# A three-helix minibinder against an archaeal universal stress protein

One isoleucine on a helix of the target, an archaeal universal stress protein, met all three helices of the starting 67-residue minibinder. The structures and binding outcomes described here were all computed, and none was measured.

Target sequence: MSRFLVACDGSELSGKALEKAITMAREDDEIVVLYVIPQTLIEEFRGIIPEVTKAEAQDVVNKAADTVKARGRKAIVLVREGDIAKEIIHFAQELECSLILIGSRGMSKISTFALGSVAEQVAKNADRAVLIIK

Starting binder: MSKEEKLLREIAKKYSPEENKEQIKKLMKLLEKRKKKEGESEEFFDFKDFILRLIERLKKIIKILEQ

Predicted complex (target, then binder):
């Protein structure tokens, strides 16, 4: 049994990362779906912005988990608040995930070859395999 | 109506339309501040896209409340 961590933010690339995790998974593997709410939104805003962001995060992970379960895999969902790269690395360690899957960027209209800050930080600092989806 | 849509409507009802519009203004100011500090780096484009999506959700919620 292996456990794959997928970082989700509702973007198209994070959806491709989820699909890749599902196709790589064996029958008894587990997929951890992690959404990290950026700490900036928690620290600088009050009221509707943090509440809407939390609601979106829960919707994203629930829909991802439904997709995982519909494909015959077990899903674990996590919504966290903090530094995105640090939370990804931390929970991959805590849940003993053998692989981290992330999109090369968030929701962006930029060149397909640009690597975003979160993907770069995870690739540099994780102590386990990282698969970056373009 | 989905559970998520119902929840978003309940959240938005807690705040006046003026408060919600002020939050959008703060998000736009945050974009400007980060652009001046970081330029049009990869980090800024990831941040910009996230904030613009959030602004679009807030605008839709405000339209519903003003009906």
């Amino acid at each position: 049994m292996s456990r794959f961590l997928v970082a989700c933010d509702g973007s198209e690339l994070s959806g491709k990362a989820l699909e890749k995790a599902i196709t790589m998974a064996r029958e008894d593997d587990e997929i951890v779906v992690l959404y990290v709410i950026p700490q900036t939104l928690i620290e600088e805003f009050r009221g509707i912005i943090p509440e809407v962001t939390k609601a979106e995060a829960q919707d994203v992970v629930n829909k991802a988990a439904d997709t995982v379960k519909a494909r015959g895999r077990k899903a674990i969902v996590l919504v966290r608040e903090g530094d995105i790269a640090k939370e990804i690395i931390h929970f991959a360690q805590e849940l003993e995930c053998s692989l981290i899957l992330i999109g090369s960027r968030g929701m962006s209209k930029i060149s397909t070859f640009a690597l975003g800050s979160v993907a770069e930080q995870v690739a540099k600092n994780a102590d386990r395999a990282v698969l970056i989806i373009k | 109506m989905s559970k998520e849509e119902k929840l978003l409507r309940e959240i938005a009802k807690k705040y006046s339309p003026e408060e919600n519009k002020e939050q959008i203004k703060k998000l736009m100011k945050l974009l400007e501040k980060r652009k001046k500090k970081e330029g049009e780096s990869e980090e800024f484009f990831d941040f910009k896209d996230f904030i613009l999506r959030l602004i679009e959700r807030l605008k839709k919620i405000i339209k519903i409340l003003e009906q």

That isoleucine, Ile48, shared a hydrophobic patch with target Phe45, Ile49 and Val52, bordered by acidic Glu51 and Glu56. Binder helix 3 also reached the target loop spanning Arg105 to Ser117. Each variant was built on the best design so far, called the reference, which stayed in place unless a replacement is stated. Target residues are labelled as such; all others belong to the binder.

## The hydrophobic patch and the neighbouring loop

When Ala12Asp, Phe45Gln and Leu54Arg were introduced, predicted binding loosened, and no reliable complex emerged. Phe45 had rested on target Ile110, while Ala12 and Leu54 grazed the hydrophobic patch. Polar or charged groups may have suited these surroundings poorly, but their effects were not separated.

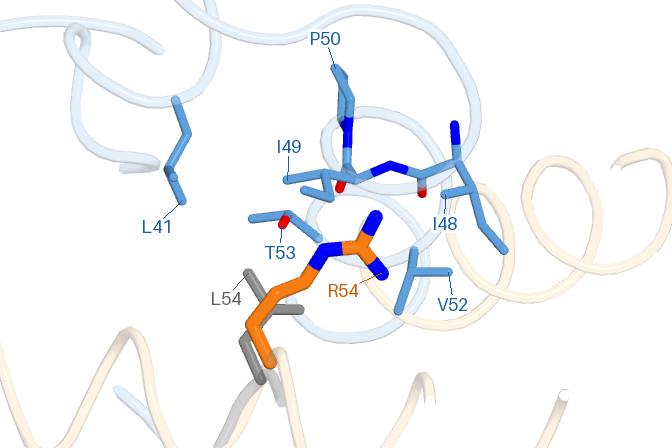
Leu54Arg overlaid on the earlier pose near target Leu41, Ile49 and Val52, with the old side chain gray, the new one orange and target residues blue. Dashes in these pictures mark polar contacts in a single prediction; some don't hold up in repeat predictions, and the text doesn't count them.

The Leu30Asn, Glu43Tyr and Asp49Val variant was predicted to associate about as readily as the reference, in a shifted pose. Asn30 left target Phe45, and Val49 traded a hydrogen bond to the target Ser108 backbone for packing on Met107. Tyr43 lay along target Ala114 to Gly116 and made a backbone hydrogen bond with Gly106, so gains may have offset losses.

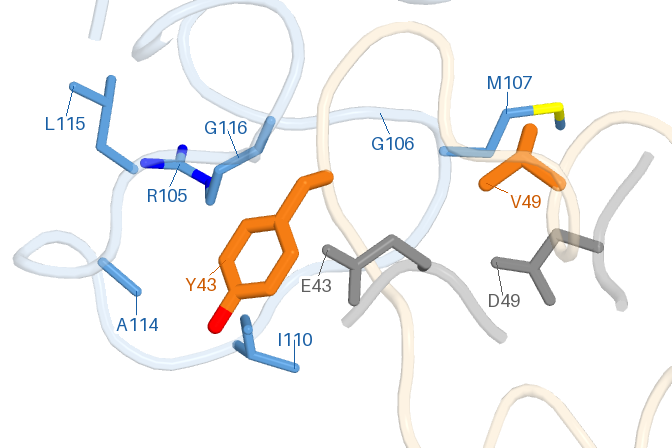
Glu43Tyr and Asp49Val near target Gly106, Met107 and Leu115, with the old binder overlaid on the new pose.

With Gln23Leu, Lys26Tyr and Arg57Lys, the modelled interaction was undermined and its geometry became uncertain. Gln23 had contacted target Ile48 and Ile49, Lys26 had brushed target Phe45, and Arg57 had lain against target Glu56. No single mutation could be blamed.

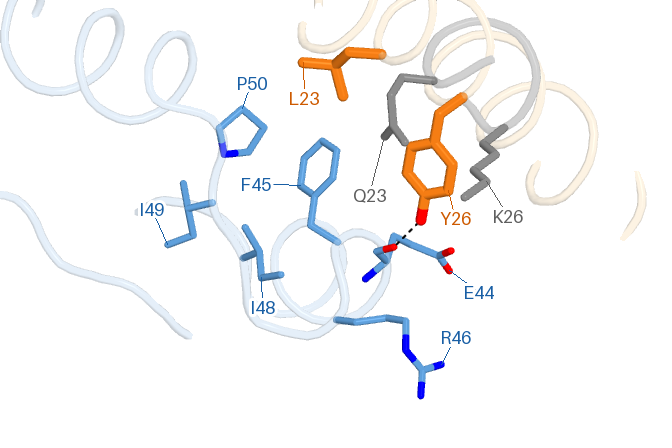
Gln23Leu and Lys26Tyr beside target Phe45, Ile48 and Ile49.

Introducing Glu4Arg, Ile11Glu and Leu27Phe left predicted binding about steady, although the binder moved. Arg4 removed a like-charge pairing with target Asp59 but found no partner. Glu11 gave up close packing on target Ile48, Glu51 and Val52, while Phe27 kept target Phe45 and exchanged Ile49 for Val52, possibly compensating.

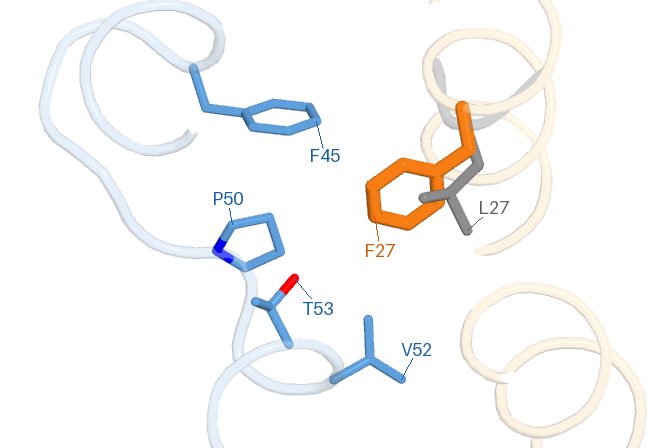
Leu27Phe near target Phe45 and Val52, with the old binder overlaid on the new pose.

## Helix 2 and the flanking contacts

The Arg34Thr variant was predicted to associate far more readily and became the reference. Neither residue at this helix 2 position touched the target consistently. Elsewhere, Phe47 gained packing on target Pro38 and Lys14 on target Glu51, while two contacts with the hydrophobic patch lapsed. The effect was presumably indirect, and the contacts did not explain its size.

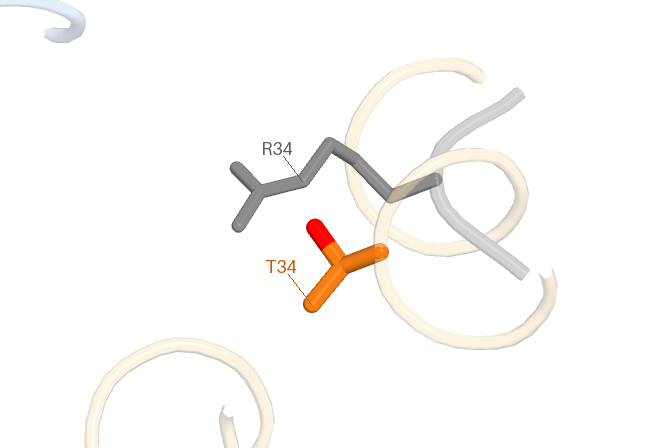
Arg34Thr, with no target residue close enough to be drawn.

Owing to Lys26Arg and Leu58Lys, the computed interaction was severely undermined, leaving no dependable pose. Lys26 had hydrogen-bonded to the target Glu44 backbone and rested on target Phe45. Leu58, in helix 3, had covered target Ile48 and Val52, where a charge could be costly, though it was not tested alone.

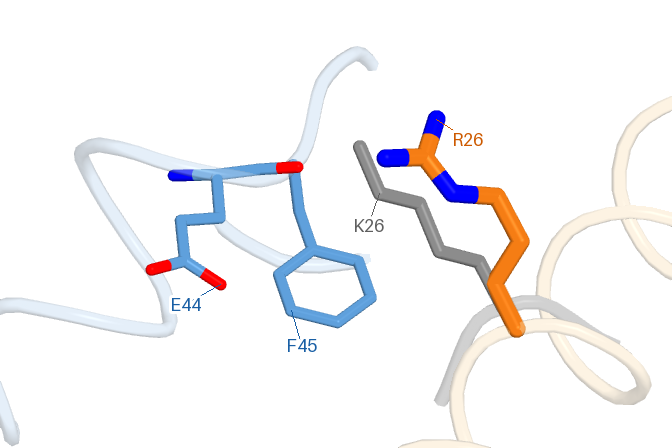
Lys26Arg overlaid on the earlier pose beside target Glu44 and Phe45.

When Gln23Ile and Arg57His were introduced, predicted binding became much looser, and the binder could not be placed with confidence. In this reference, Gln23 hydrogen-bonded to the target Arg46 backbone and Arg57 formed a salt bridge with target Glu56. An isoleucine side chain cannot hydrogen-bond, and a shorter, mostly neutral histidine is a poor substitute in a salt bridge.

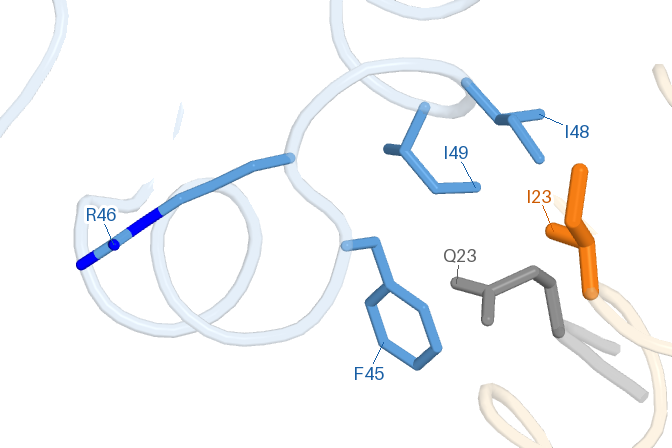
Gln23Ile beside target Arg46, Ile48 and Ile49.

## Helix 1 and the following loop

The Tyr15Pro and Phe47Trp variant was predicted to associate far less readily. Tyr15, in the loop after helix 1, had covered target Gly47 and Ile48 and hydrogen-bonded to target Glu51; proline only grazed Gly47. Trp47 kept target Pro38 but lost Thr40. Losing the tyrosine's ring and hydroxyl was a plausible but unisolated cause.

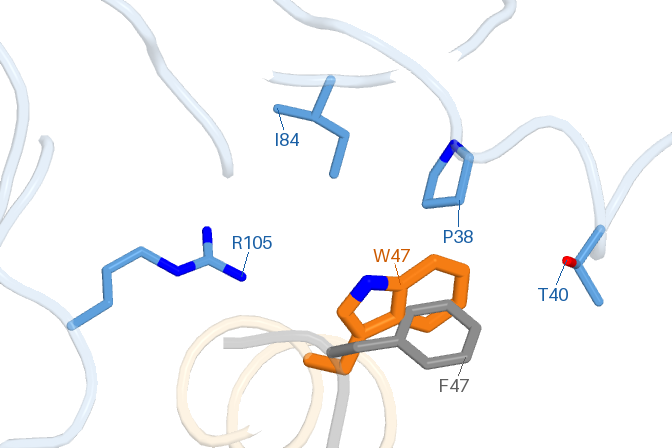
Phe47Trp near target Pro38 and Thr40.

Due to Ile11Asn, the modelled interaction was undermined. Asparagine hydrogen-bonded to target Glu51 but abandoned the packing on target Ile48 and Val52, and Lys14 lost its salt bridge to that glutamate. The new bond apparently did not repay these losses. The earlier Glu11 had been tolerated, but alongside other mutations and in a different pose.

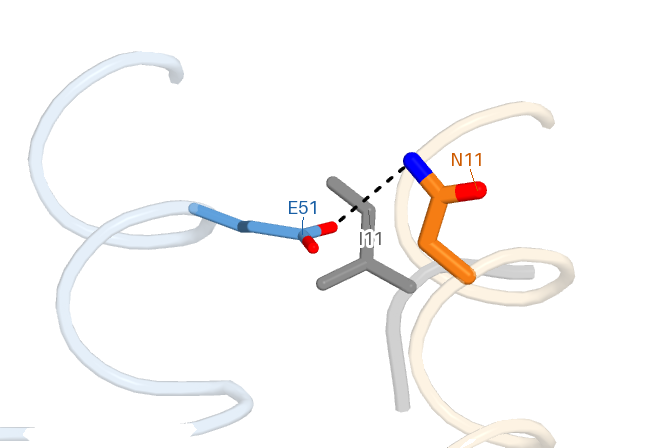
Ile11Asn beside target Glu51, with the old binder overlaid on the new pose.

Introducing Leu7Asn left predicted binding essentially steady. Leucine had packed against target Ala55, which asparagine only skimmed, suggesting that this small contact contributed little.

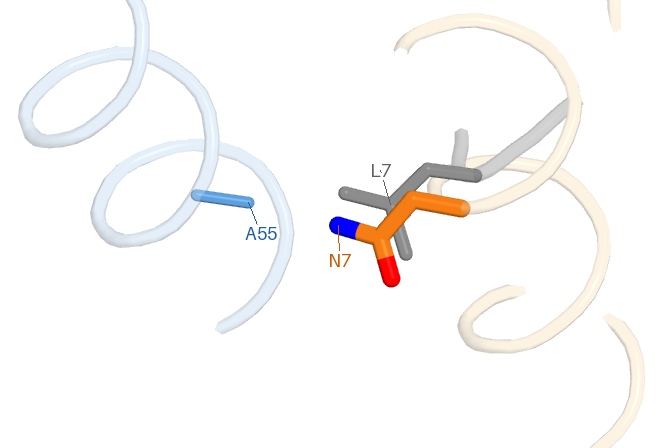
Leu7Asn beside target Ala55.

## The surface around target Ile48 and Ile49

The Gln23Glu, Leu27Ile and Arg53Glu variant was predicted to associate far less readily, with no credible pose. Glutamate could not donate Gln23's hydrogen bond to the target backbone, and Leu27 had rested on target Phe45. Arg53 had been just within reach of target Asp9, so reversing its charge may have added repulsion.

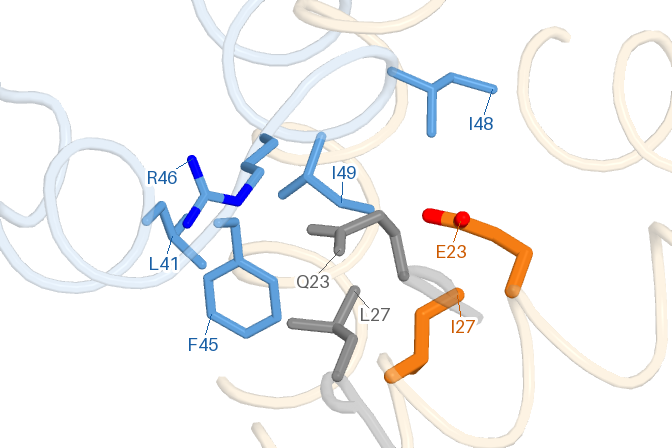
Gln23Glu and Leu27Ile overlaid on the earlier pose near target Phe45, Arg46 and Ile49.

With Lys14Thr, Tyr15Arg and Leu54Trp, the computed interaction was weakened and the pose shifted. Trp54 packed on target Ile49 and Val52, which leucine had only brushed, and Arg15 still touched target Ile48. However, both the Lys14 salt bridge and the Tyr15 hydrogen bond to target Glu51 disappeared, perhaps outweighing the added packing.

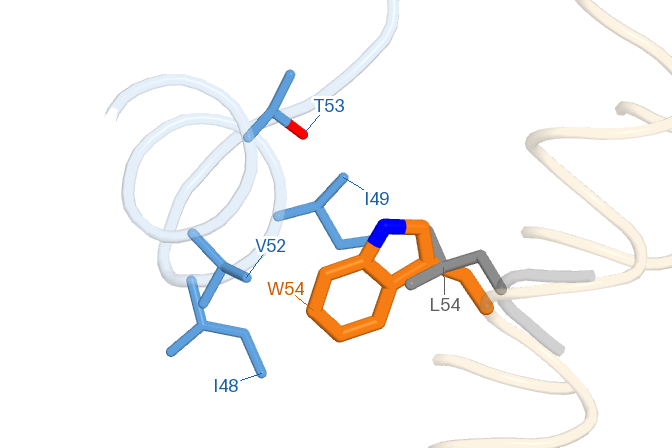
Leu54Trp near target Ile49 and Val52, with the old binder overlaid on the new pose.

When Gln23Ala was introduced alone, predicted binding became much looser. Alanine retained packing on target Ile49 but lost the contact and hydrogen bond with target Arg46. Lys26 and Leu27 also let go of target Glu44 and Phe45, respectively, suggesting that glutamine helped seat helix 2 in this pose.

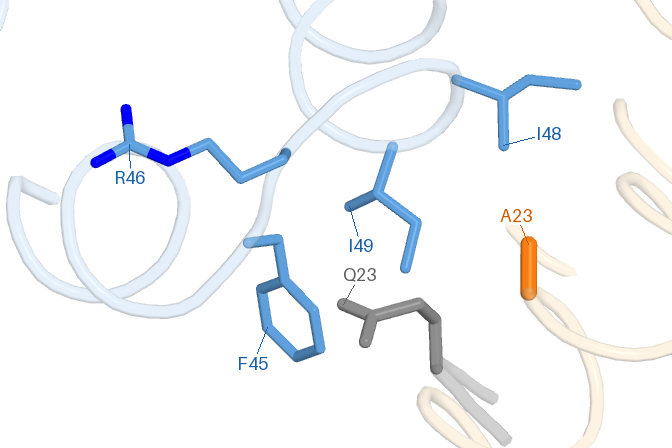
Gln23Ala beside target Arg46 and Ile49.

The Asn20Thr and Gln23Gly variant was predicted to associate more readily and became the reference. Thr20 packed on target Ile48 as asparagine had, while Gly23 made only glancing contact. The binder shifted, with Tyr15 gaining a hydrogen bond to the target Gly47 backbone and Leu7 reaching target Gln58. The new pose apparently did not need the glutamine, although neither mutation could be credited alone.

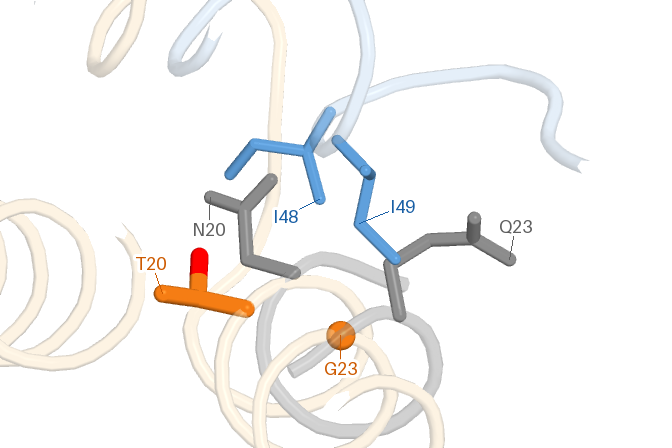
Asn20Thr and Gln23Gly near target Ile48 and Ile49, with the old binder overlaid on the new pose.

## Helices 1 and 3 along the target helix

Owing to Leu8Phe, Ile11Trp and Phe47His, the modelled interaction was greatly undermined, and the binder moved. Phe8 found no stable partner, Trp11 contacted target Glu51 and Ala55 but not Ile48 or Val52, and His47 left target Ile110. Glu42 also lost its salt bridge to target Arg105. The larger rings may have fitted poorly against the target helix.

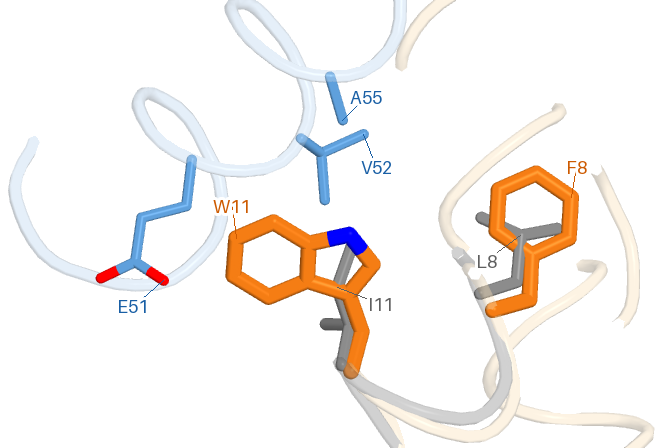
Leu8Phe and Ile11Trp near target Glu51, Val52 and Ala55, with the old binder overlaid on the new pose.

When Glu10Lys, Leu31Ile and Leu58Thr were introduced, predicted binding tightened, and this variant became the reference. Positions 10 and 31 had no lasting target contact before or after, and the smaller Thr58 withdrew almost entirely from target Ile48 and Val52. Meanwhile, helix 2 engaged the target loop: Thr34 met Leu115, Glu38 met Ala114, and Lys37 hydrogen-bonded to the Thr112 backbone.

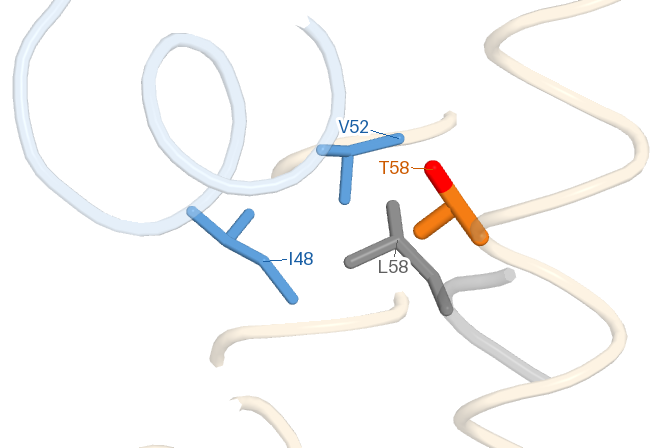
Leu58Thr beside target Ile48 and Val52.

The Thr58Leu revertant was predicted to associate less readily. Leucine regained its packing on target Ile48 and Val52, but the Thr34 and Lys37 contacts with target Leu115 and Thr112 vanished. This isolated a benefit from threonine, possibly because its smaller size let helix 2 settle against the loop.

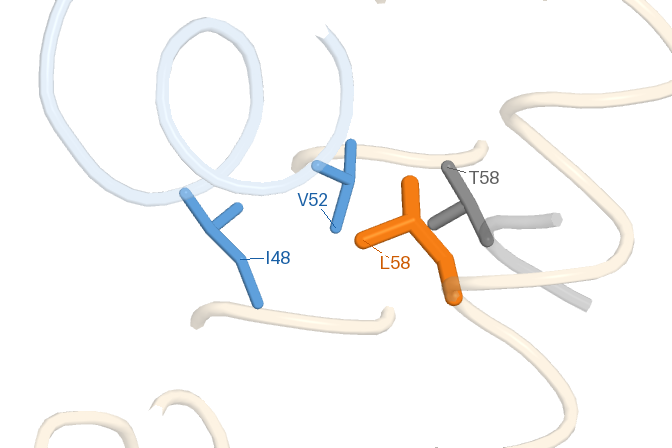
Thr58Leu beside target Ile48 and Val52.

With Ile11Leu, Glu38Arg and Arg53His, the computed interaction was sharply weakened. Leu11 kept only target Glu51, and Arg38 lost target Ala114 and Leu115. His53 hydrogen-bonded to target Glu56, but arginine's salt bridge there and its bond to the target Asp9 backbone were gone. Any of these losses could have contributed.

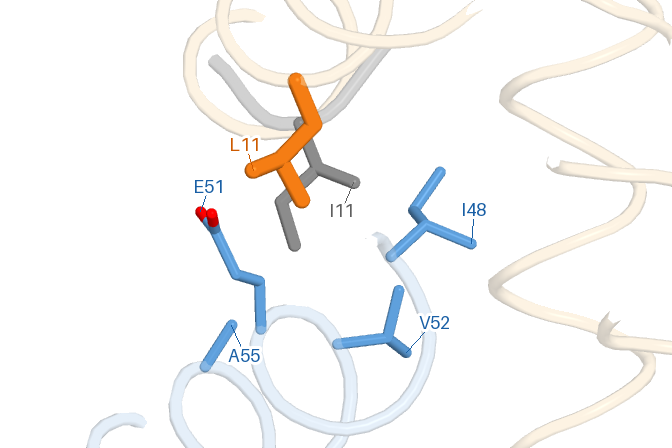
Ile11Leu among target Ile48, Glu51, Val52 and Ala55.

Introducing Glu19Arg, Thr20Asn and Leu54Phe gave much looser predicted binding and no trustworthy pose. Glu19 had grazed target Ile48, Thr20 had packed on it, and Leu54 had lain against target Glu56. Crowding by phenylalanine or the loss of threonine may have mattered, but the contacts did not settle the cause.

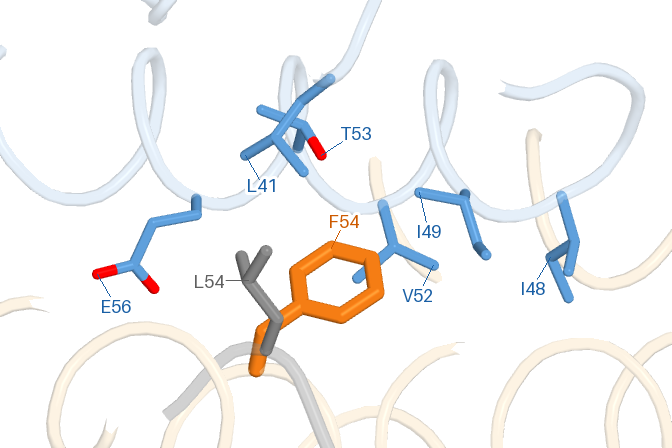
Leu54Phe overlaid on the earlier pose near target Val52, Thr53 and Glu56.

## The complete interface

The best design carried Glu10Lys, Asn20Thr, Gln23Gly, Leu31Ile, Arg34Thr and Leu58Thr. It was predicted to bind far better than the starting design, with a confidently modelled interface.

Final binder: MSKEEKLLRKIAKKYSPEETKEGIKKLMKLIEKTKKKEGESEEFFDFKDFILRLIERTKKIIKILEQ

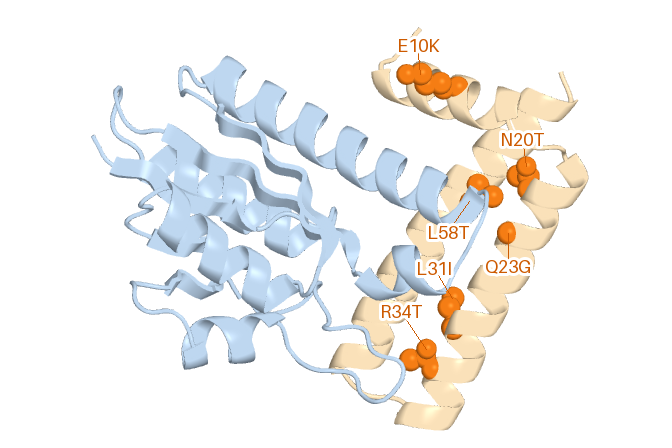
The final complex, with the target pale blue, the binder pale orange and side chains that differ from the start as orange spheres.

The predictions favored a compact, branched hydrophobic residue, Ile11, against target Ile48 and Val52, with Tyr15 supplying both a ring and hydrogen bonding near target Gly47 and Glu51. Leu27 and Leu30 covered target Ile49 and Phe45, while Phe47 and Phe50 met target Ile110. Complementary charges bordered this packing: Lys14 for target Glu51, Arg53 and Arg57 for target Glu56, and Glu42 and Asp46 for target Arg105. Most of these roles were inferred from contacts or combined mutations.

The models also favored threonine at 34, threonine over leucine at 58, and Thr20 paired with Gly23, in a pose where Lys37 and Glu38 reached the target loop. Position 7 tolerated a polar residue. The predictions argued against Asn11 and Ala23, and less directly against arginine or aromatic rings at 54, lysine at 58, and losing Tyr15 or the arginines facing target Glu56. Overall, they favored side chains sized to let the binder reach both the hydrophobic patch and the loop, even at some cost in local packing.